User: What surface does this minibinder cover on its target, the MSP domain-containing protein from Soboliphyme baturini?

Target: MTGLQLEPGKRVSFNAPFLAKQKTAIRLTNKENWPIMYRISLTSPKRYNIDKMNGTLAVEASTLVVIYLNALKFREGMRDVITIEYCRIPQDYSLKFDEKFLSESDVVLRRTLPVHFNL

Starting binder: GRKLTKKESIEVERRLYDTYYSLFKAGAEPTHDLQHDVALKFMKDTGIDNRVAVMILANVAFNKAFDKLMQ

Modelled complex:
Amino acid sequence: MTGLQLEPGKRVSFNAPFLAKQKTAIRLTNKENWPIMYRISLTSPKRYNIDKMNGTLAVEASTLVVIYLNALKFREGMRDVITIEYCRIPQDYSLKFDEKFLSESDVVLRRTLPVHFNL
Amino acid sequence: GRKLTKKESIEVERRLYDTYYSLFKAGAEPTHDLQHDVALKFMKDTGIDNRVAVMILANVAFNKAFDKLMQ
């Protein structure tokens, strides 16, 4: 597989009852042939906390992103999506996350994971 | 299902914790799909039918096992 590998790769799930804060993880593995920087966002950010919203990954490097869901009252129609945007870090460039570099990049790749609420 | 006693709740949490931590040490990813599937199998194997109580205890056990793994 090439690109940014996600585990889980299809969705992020949280389990009823939603009476207390829950946590889950996404493993990001860089399967591109070059180092990347990445940024994570959510469509409903107030429902969540994420331990790291951005970072960098060397070739074949892996990291675990922890996502917390705050307690909530579930209602039908909630449609949350997690988005991971990333771009190549050029040779001899800093291996630190750079928001302006990513935002101004001509080529930004993205992966999306819907949130599933298991009732 | 019927309310679990305090003793039952302690034992359910302990058994779920041991299962989650064993799986994490064996390389399973600490995801909520894993949490959910383990808890449902536990209910089937034991005959406990109070899903709300078991899922509350599963969340507690999972979080403790996850925290232990990250140490």

Advisor: The site spans several strands and their adjoining loops, mainly from target Glu7 to Arg27, plus Leu64, Val66 and the chain's end at Asn118 and Leu119. All structures and binding effects here are computed, and none has been tested experimentally.

User: What do the binder substitutions Asp33→Ser and Arg51→Lys do together?

Advisor: They come out behind the start in the prediction. Neither design has a reliable placement on the target, so contacts cannot explain why.

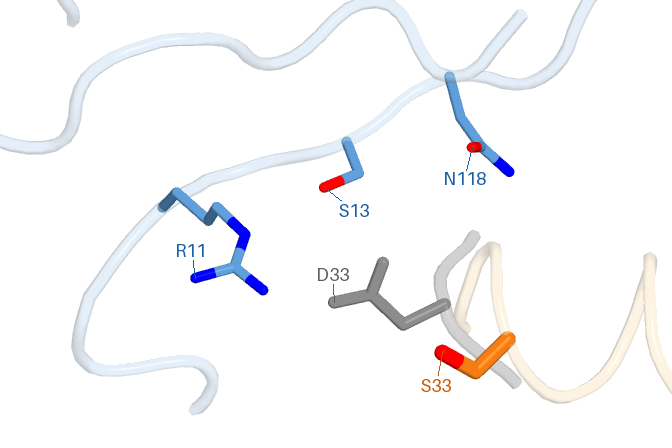
Asp33→Ser near target Arg11, Ser13 and Asn118, with the old side chain gray, the new one orange and target residues blue. Each close-up shows one of several predicted models, with close polar atoms joined by dashes; the text counts only contacts that most of the models share.

User: And His32→Asn, in helix 2?

Advisor: The modelled interaction gets far stronger, making this the best design so far. The binder now has a credible pose. Asn32 hydrogen-bonds to target Gln22 and the backbone of target Ser13, and rests against target Phe14 and Thr24, while its own backbone bonds to target Asn15 and Thr24. A compact amide, both donor and acceptor, probably fits this polar spot better than a ring.

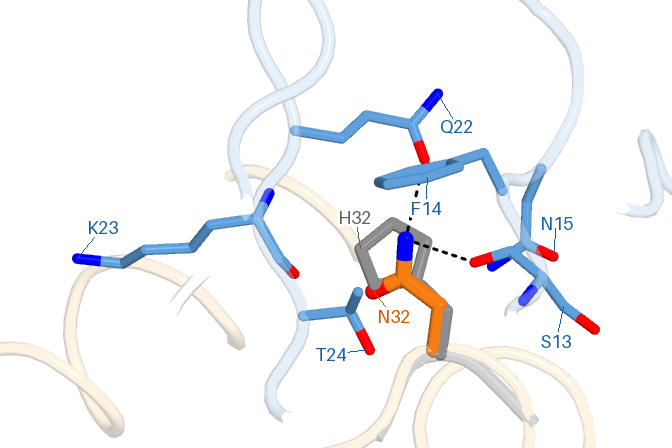
His32→Asn among target Ser13, Phe14, Asn15, Gln22, Lys23 and Thr24.

User: With Asn32 kept, what about Phe66→Val in helix 3?

Advisor: It comes out far behind in the prediction. The ring spans target Lys23, Ala25 and Val66, whereas valine reaches only the lysine. Losing that nonpolar cover likely outweighs small gains elsewhere.

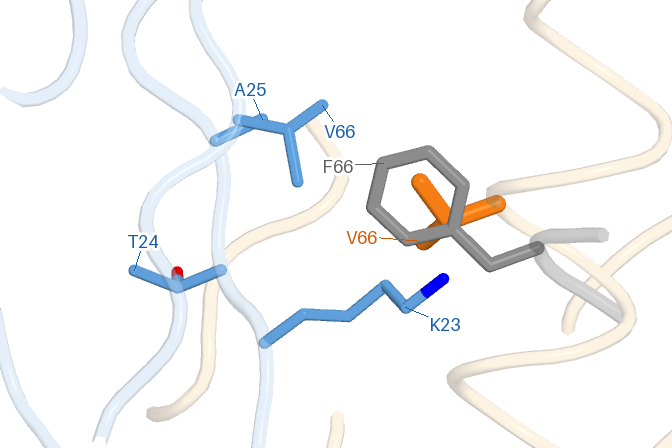
Phe66→Val beside target Lys23, Thr24, Ala25 and Val66.

User: How does Asp33→Leu fare with Asn63→Asp?

Advisor: The modelled interaction gets much weaker. Asp63 gains a salt bridge to target Lys23, but Leu33 gives up aspartate's salt bridge to target Arg11 and hydrogen bond to target Ser13. Binder Pro30 and Asn32 also lose contacts. Removing Asp33 is a plausible cause, though the pair is not separated.

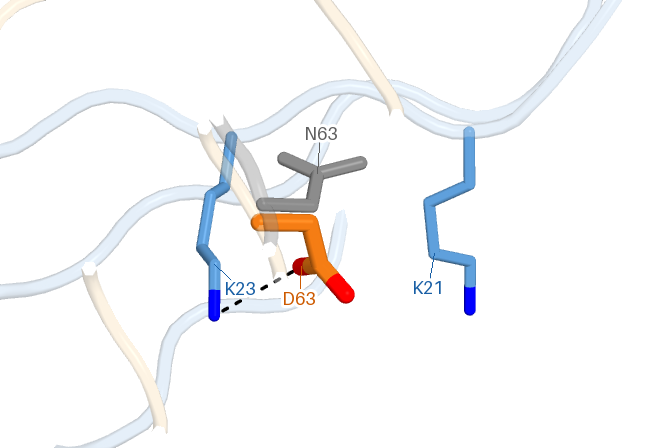
Asn63→Asp near target Lys21 and Lys23.

User: What happens with Gln35→Leu?

Advisor: This trial falls far behind in the prediction. Gln35, in helix 2, only grazes target Asn15, yet with leucine the pose becomes uncertain. So faint a contact does not explain the drop.

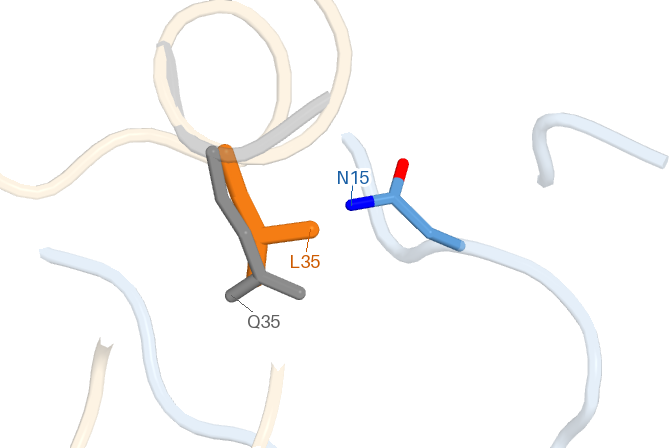
Gln35→Leu near target Asn15, with the variant laid onto the earlier design's pose.

User: And Ile56→Met, in helix 3?

Advisor: The prediction is essentially unchanged. Methionine keeps isoleucine's contact with target Pro17 and extends to target Leu19, while binder Pro30 stops packing against target Ala25. Ile56 stays.

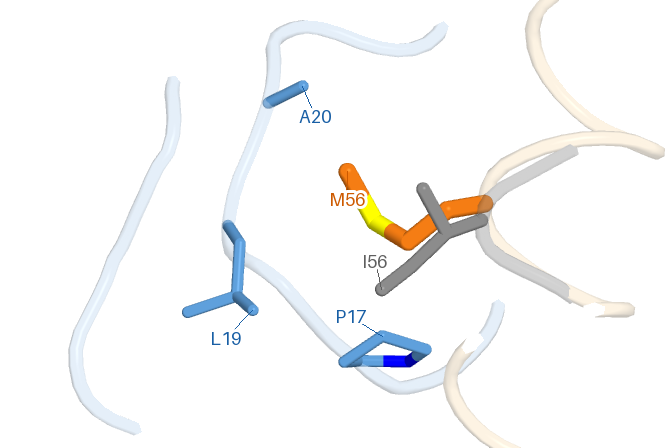
Ile56→Met beside target Pro17, Leu19 and Ala20.

User: What about Pro30→Phe with Asp33→Lys?

Advisor: The modelled interaction weakens greatly. In the binder's loop, Phe30 preserves proline's packing and backbone hydrogen bond with target Ala25, and its backbone adds a bond to target Thr24. Lys33, however, loses the links to target Arg11 and Ser13, and binder Glu29 parts from target Arg27. A positive charge near the arginine may be unwelcome, but either substitution could contribute.

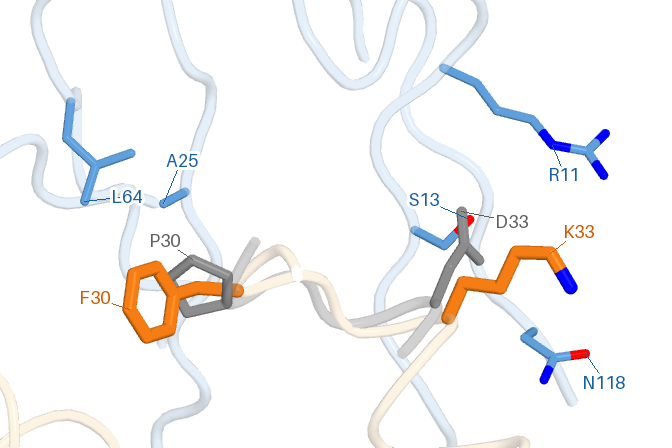
Pro30→Phe and Asp33→Lys with target Arg11, Ser13, Ala25, Leu64 and Asn118.

User: What does Met55→Gly do?

Advisor: It comes out about level in the prediction. Methionine, in helix 3, lies against target Asn15, while glycine only brushes target Ala16 and Pro17. New hydrogen bonds from binder Asn32 and Gln35 may compensate. Met55 is retained.

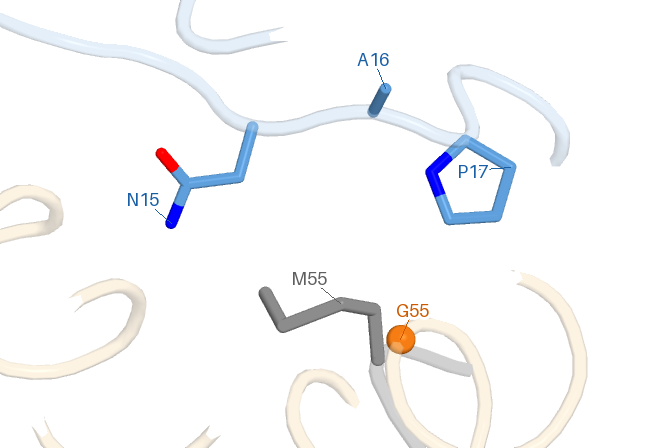
Met55→Gly near target Asn15, Ala16 and Pro17.

User: And Gln35→His with Phe62→Ile?

Advisor: The pair lands far behind in the prediction. Their light contacts, with target Asn15 and Lys23 respectively, disappear. Binder Pro30 also loses its hold on target Ala25, including the backbone bond, so an indirect disturbance of the loop may be responsible.

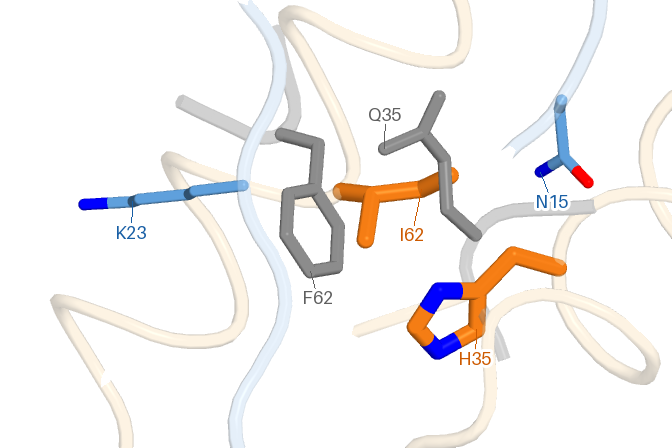
Gln35→His and Phe62→Ile near target Asn15 and Lys23.

User: How about Glu29→Leu, in that loop?

Advisor: It comes out ahead in the prediction and becomes the best design so far. Glutamate forms a salt bridge with target Arg27 but sits near the like charge of target Glu7. Leucine packs against both, suggesting that nonpolar contact without repulsion is worth more here than the bridge.

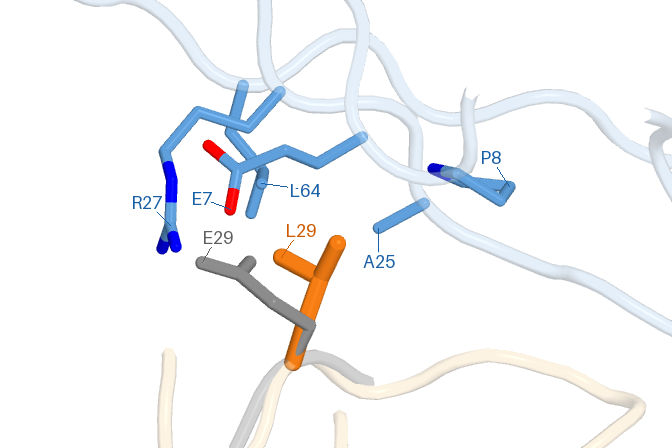
Glu29→Leu among target Glu7, Pro8, Ala25, Arg27 and Leu64.

User: On top of Leu29, what do His36→Tyr and Arg51→Lys do?

Advisor: The modelled interaction gets stronger, and both carry forward. Like histidine, Tyr36 lies against target Asn15 and Asn118, but it also hydrogen-bonds to the backbone of target Leu119. Lys51 keeps arginine's bond to that backbone. Binder Asp33 gains a bond to target Asn118, and binder Thr31 meets target Pro8. Tyrosine's reach may help, though neither substitution is tested alone.

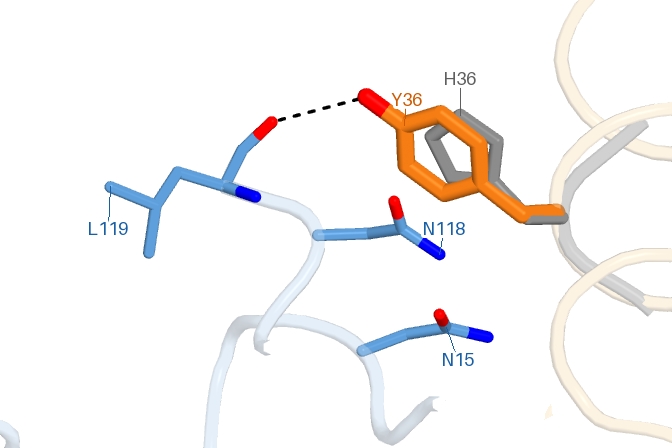
His36→Tyr beside target Asn15, Asn118 and Leu119.

User: What about Asp67→Gln, in helix 3?

Advisor: The prediction hardly moves against the best design so far. A salt bridge with target Lys23 dwindles to a glancing contact, so this charge pair seems dispensable. Asp67 stays.

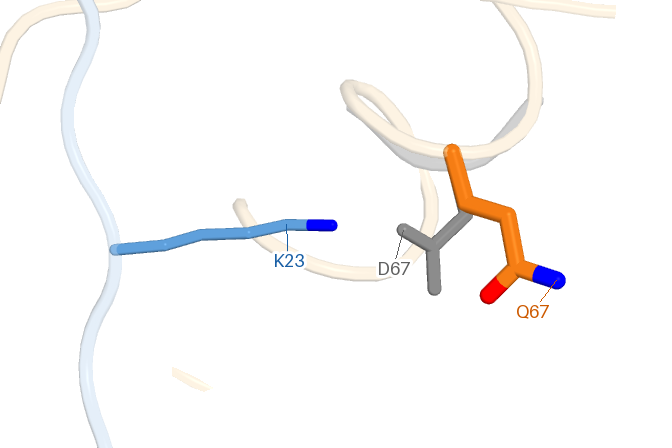
Asp67→Gln near target Lys23.

User: And Phe62→Tyr?

Advisor: The modelled interaction holds about steady. Where phenylalanine skims target Lys23, tyrosine packs against it and hydrogen-bonds to its backbone. Binder Asn32 loses its bond to target Gln22 and binder Pro30 loses packing, perhaps cancelling the gain. Phe62 remains.

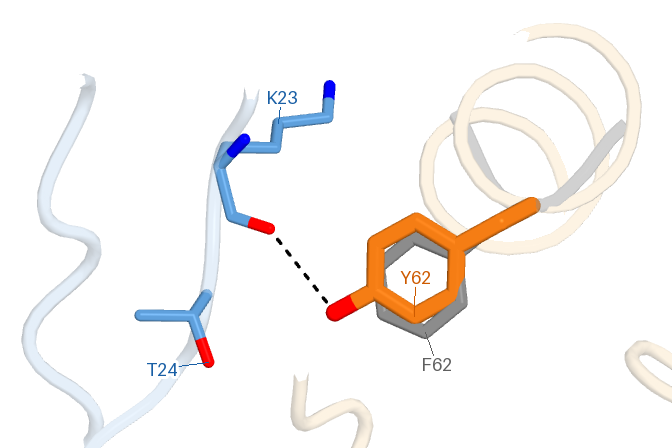
Phe62→Tyr beside target Lys23 and Thr24.

User: What does Ala28→Glu do?

Advisor: It makes no real difference in the prediction and is not kept. Neither side chain at this loop position makes lasting contact with the target.

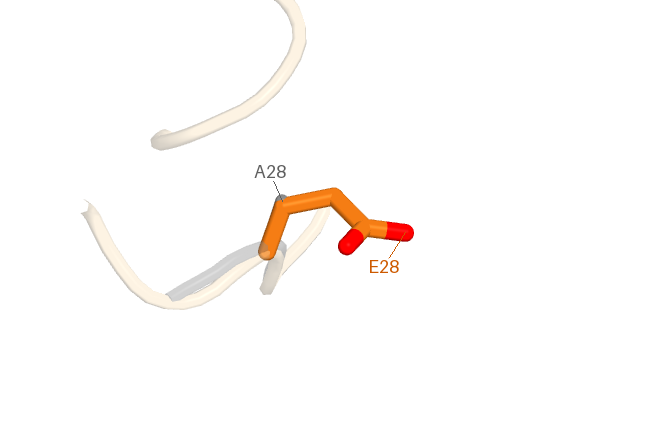
Ala28→Glu, with no target residue close enough to be drawn.

User: How does Val52→Leu fare, in helix 3?

Advisor: It comes out roughly even in the prediction. Leucine settles against target Pro17, which valine scarcely reaches, but Val52 stays.

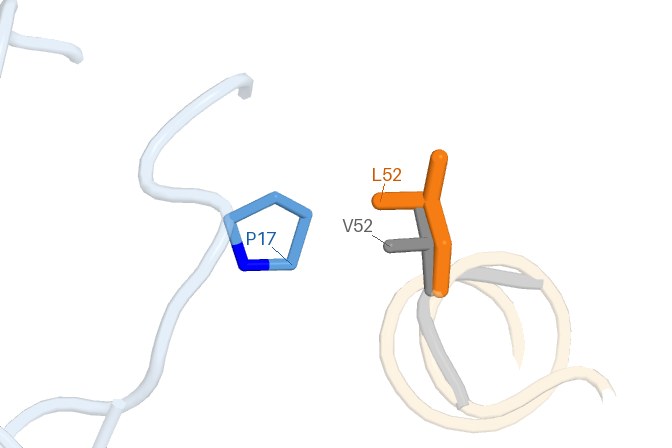
Val52→Leu beside target Pro17.

User: And Val52→Tyr?

Advisor: The modelled interaction again stays about the same, although the ring covers target Pro17 and Leu19. As with Met56, more contact with this target loop appears to add little.

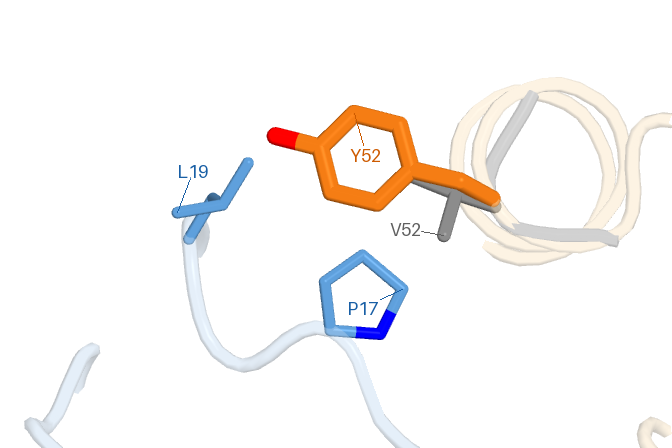
Val52→Tyr beside target Pro17 and Leu19.

User: What about Thr31→Ser with Met70→Val?

Advisor: They come out behind in the prediction. Ser31 gives up threonine's packing on target Pro8 and only brushes target Thr24 and Ala25, while Val70 loses methionine's contact with target Leu64. Binder Asp33 also loses its bond to target Asn118. Both smaller side chains shed nonpolar contact, and either could be the cause.

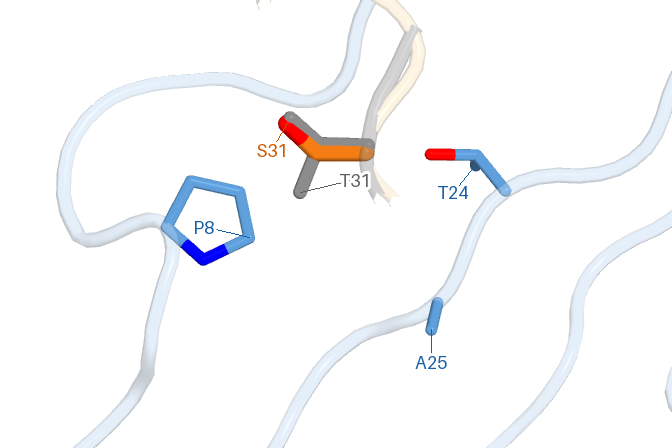
Thr31→Ser near target Pro8, Thr24 and Ala25.

User: Which design is best overall, and what does this target want?

Advisor: The best carries Glu29→Leu, His32→Asn, His36→Tyr and Arg51→Lys. It comes out far ahead of the start in the prediction, with a confidently modelled interface.

Final binder: GRKLTKKESIEVERRLYDTYYSLFKAGALPTNDLQYDVALKFMKDTGIDNKVAVMILANVAFNKAFDKLMQ

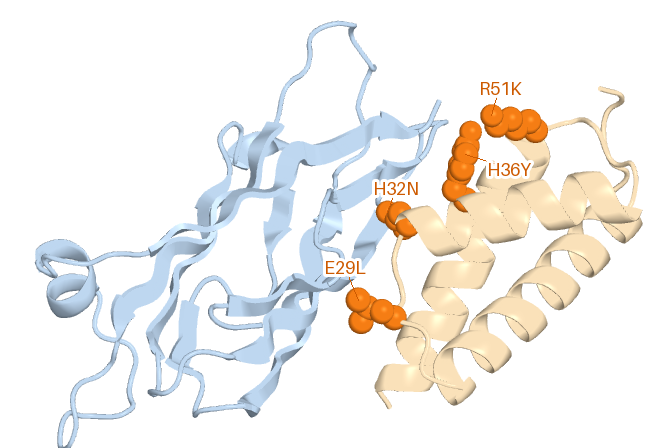
The whole final complex, with the target pale blue, the binder pale orange and side chains that differ from the start as orange spheres.

The predictions favor a small amide at binder position 32, hydrogen-bonding among the target's strands, and a large aromatic at 66, covering target Lys23, Ala25 and Val66. They prefer leucine to glutamate at 29, between target Glu7 and Arg27, and support keeping glutamine at 35.

With less certainty, since the evidence comes from paired substitutions, they favor Asp33 facing target Arg11, Tyr36 and Lys51 bonding to target Leu119, and keeping Pro30, Thr31 and Met70 for packing. Binder positions 28, 52, 55, 56 and 67 tolerate the replacements tried, and 62 accepts either phenylalanine or tyrosine. The predictions argue against shrinking Phe66, replacing Gln35, removing the negative charge at 33, or placing one beside target Glu7.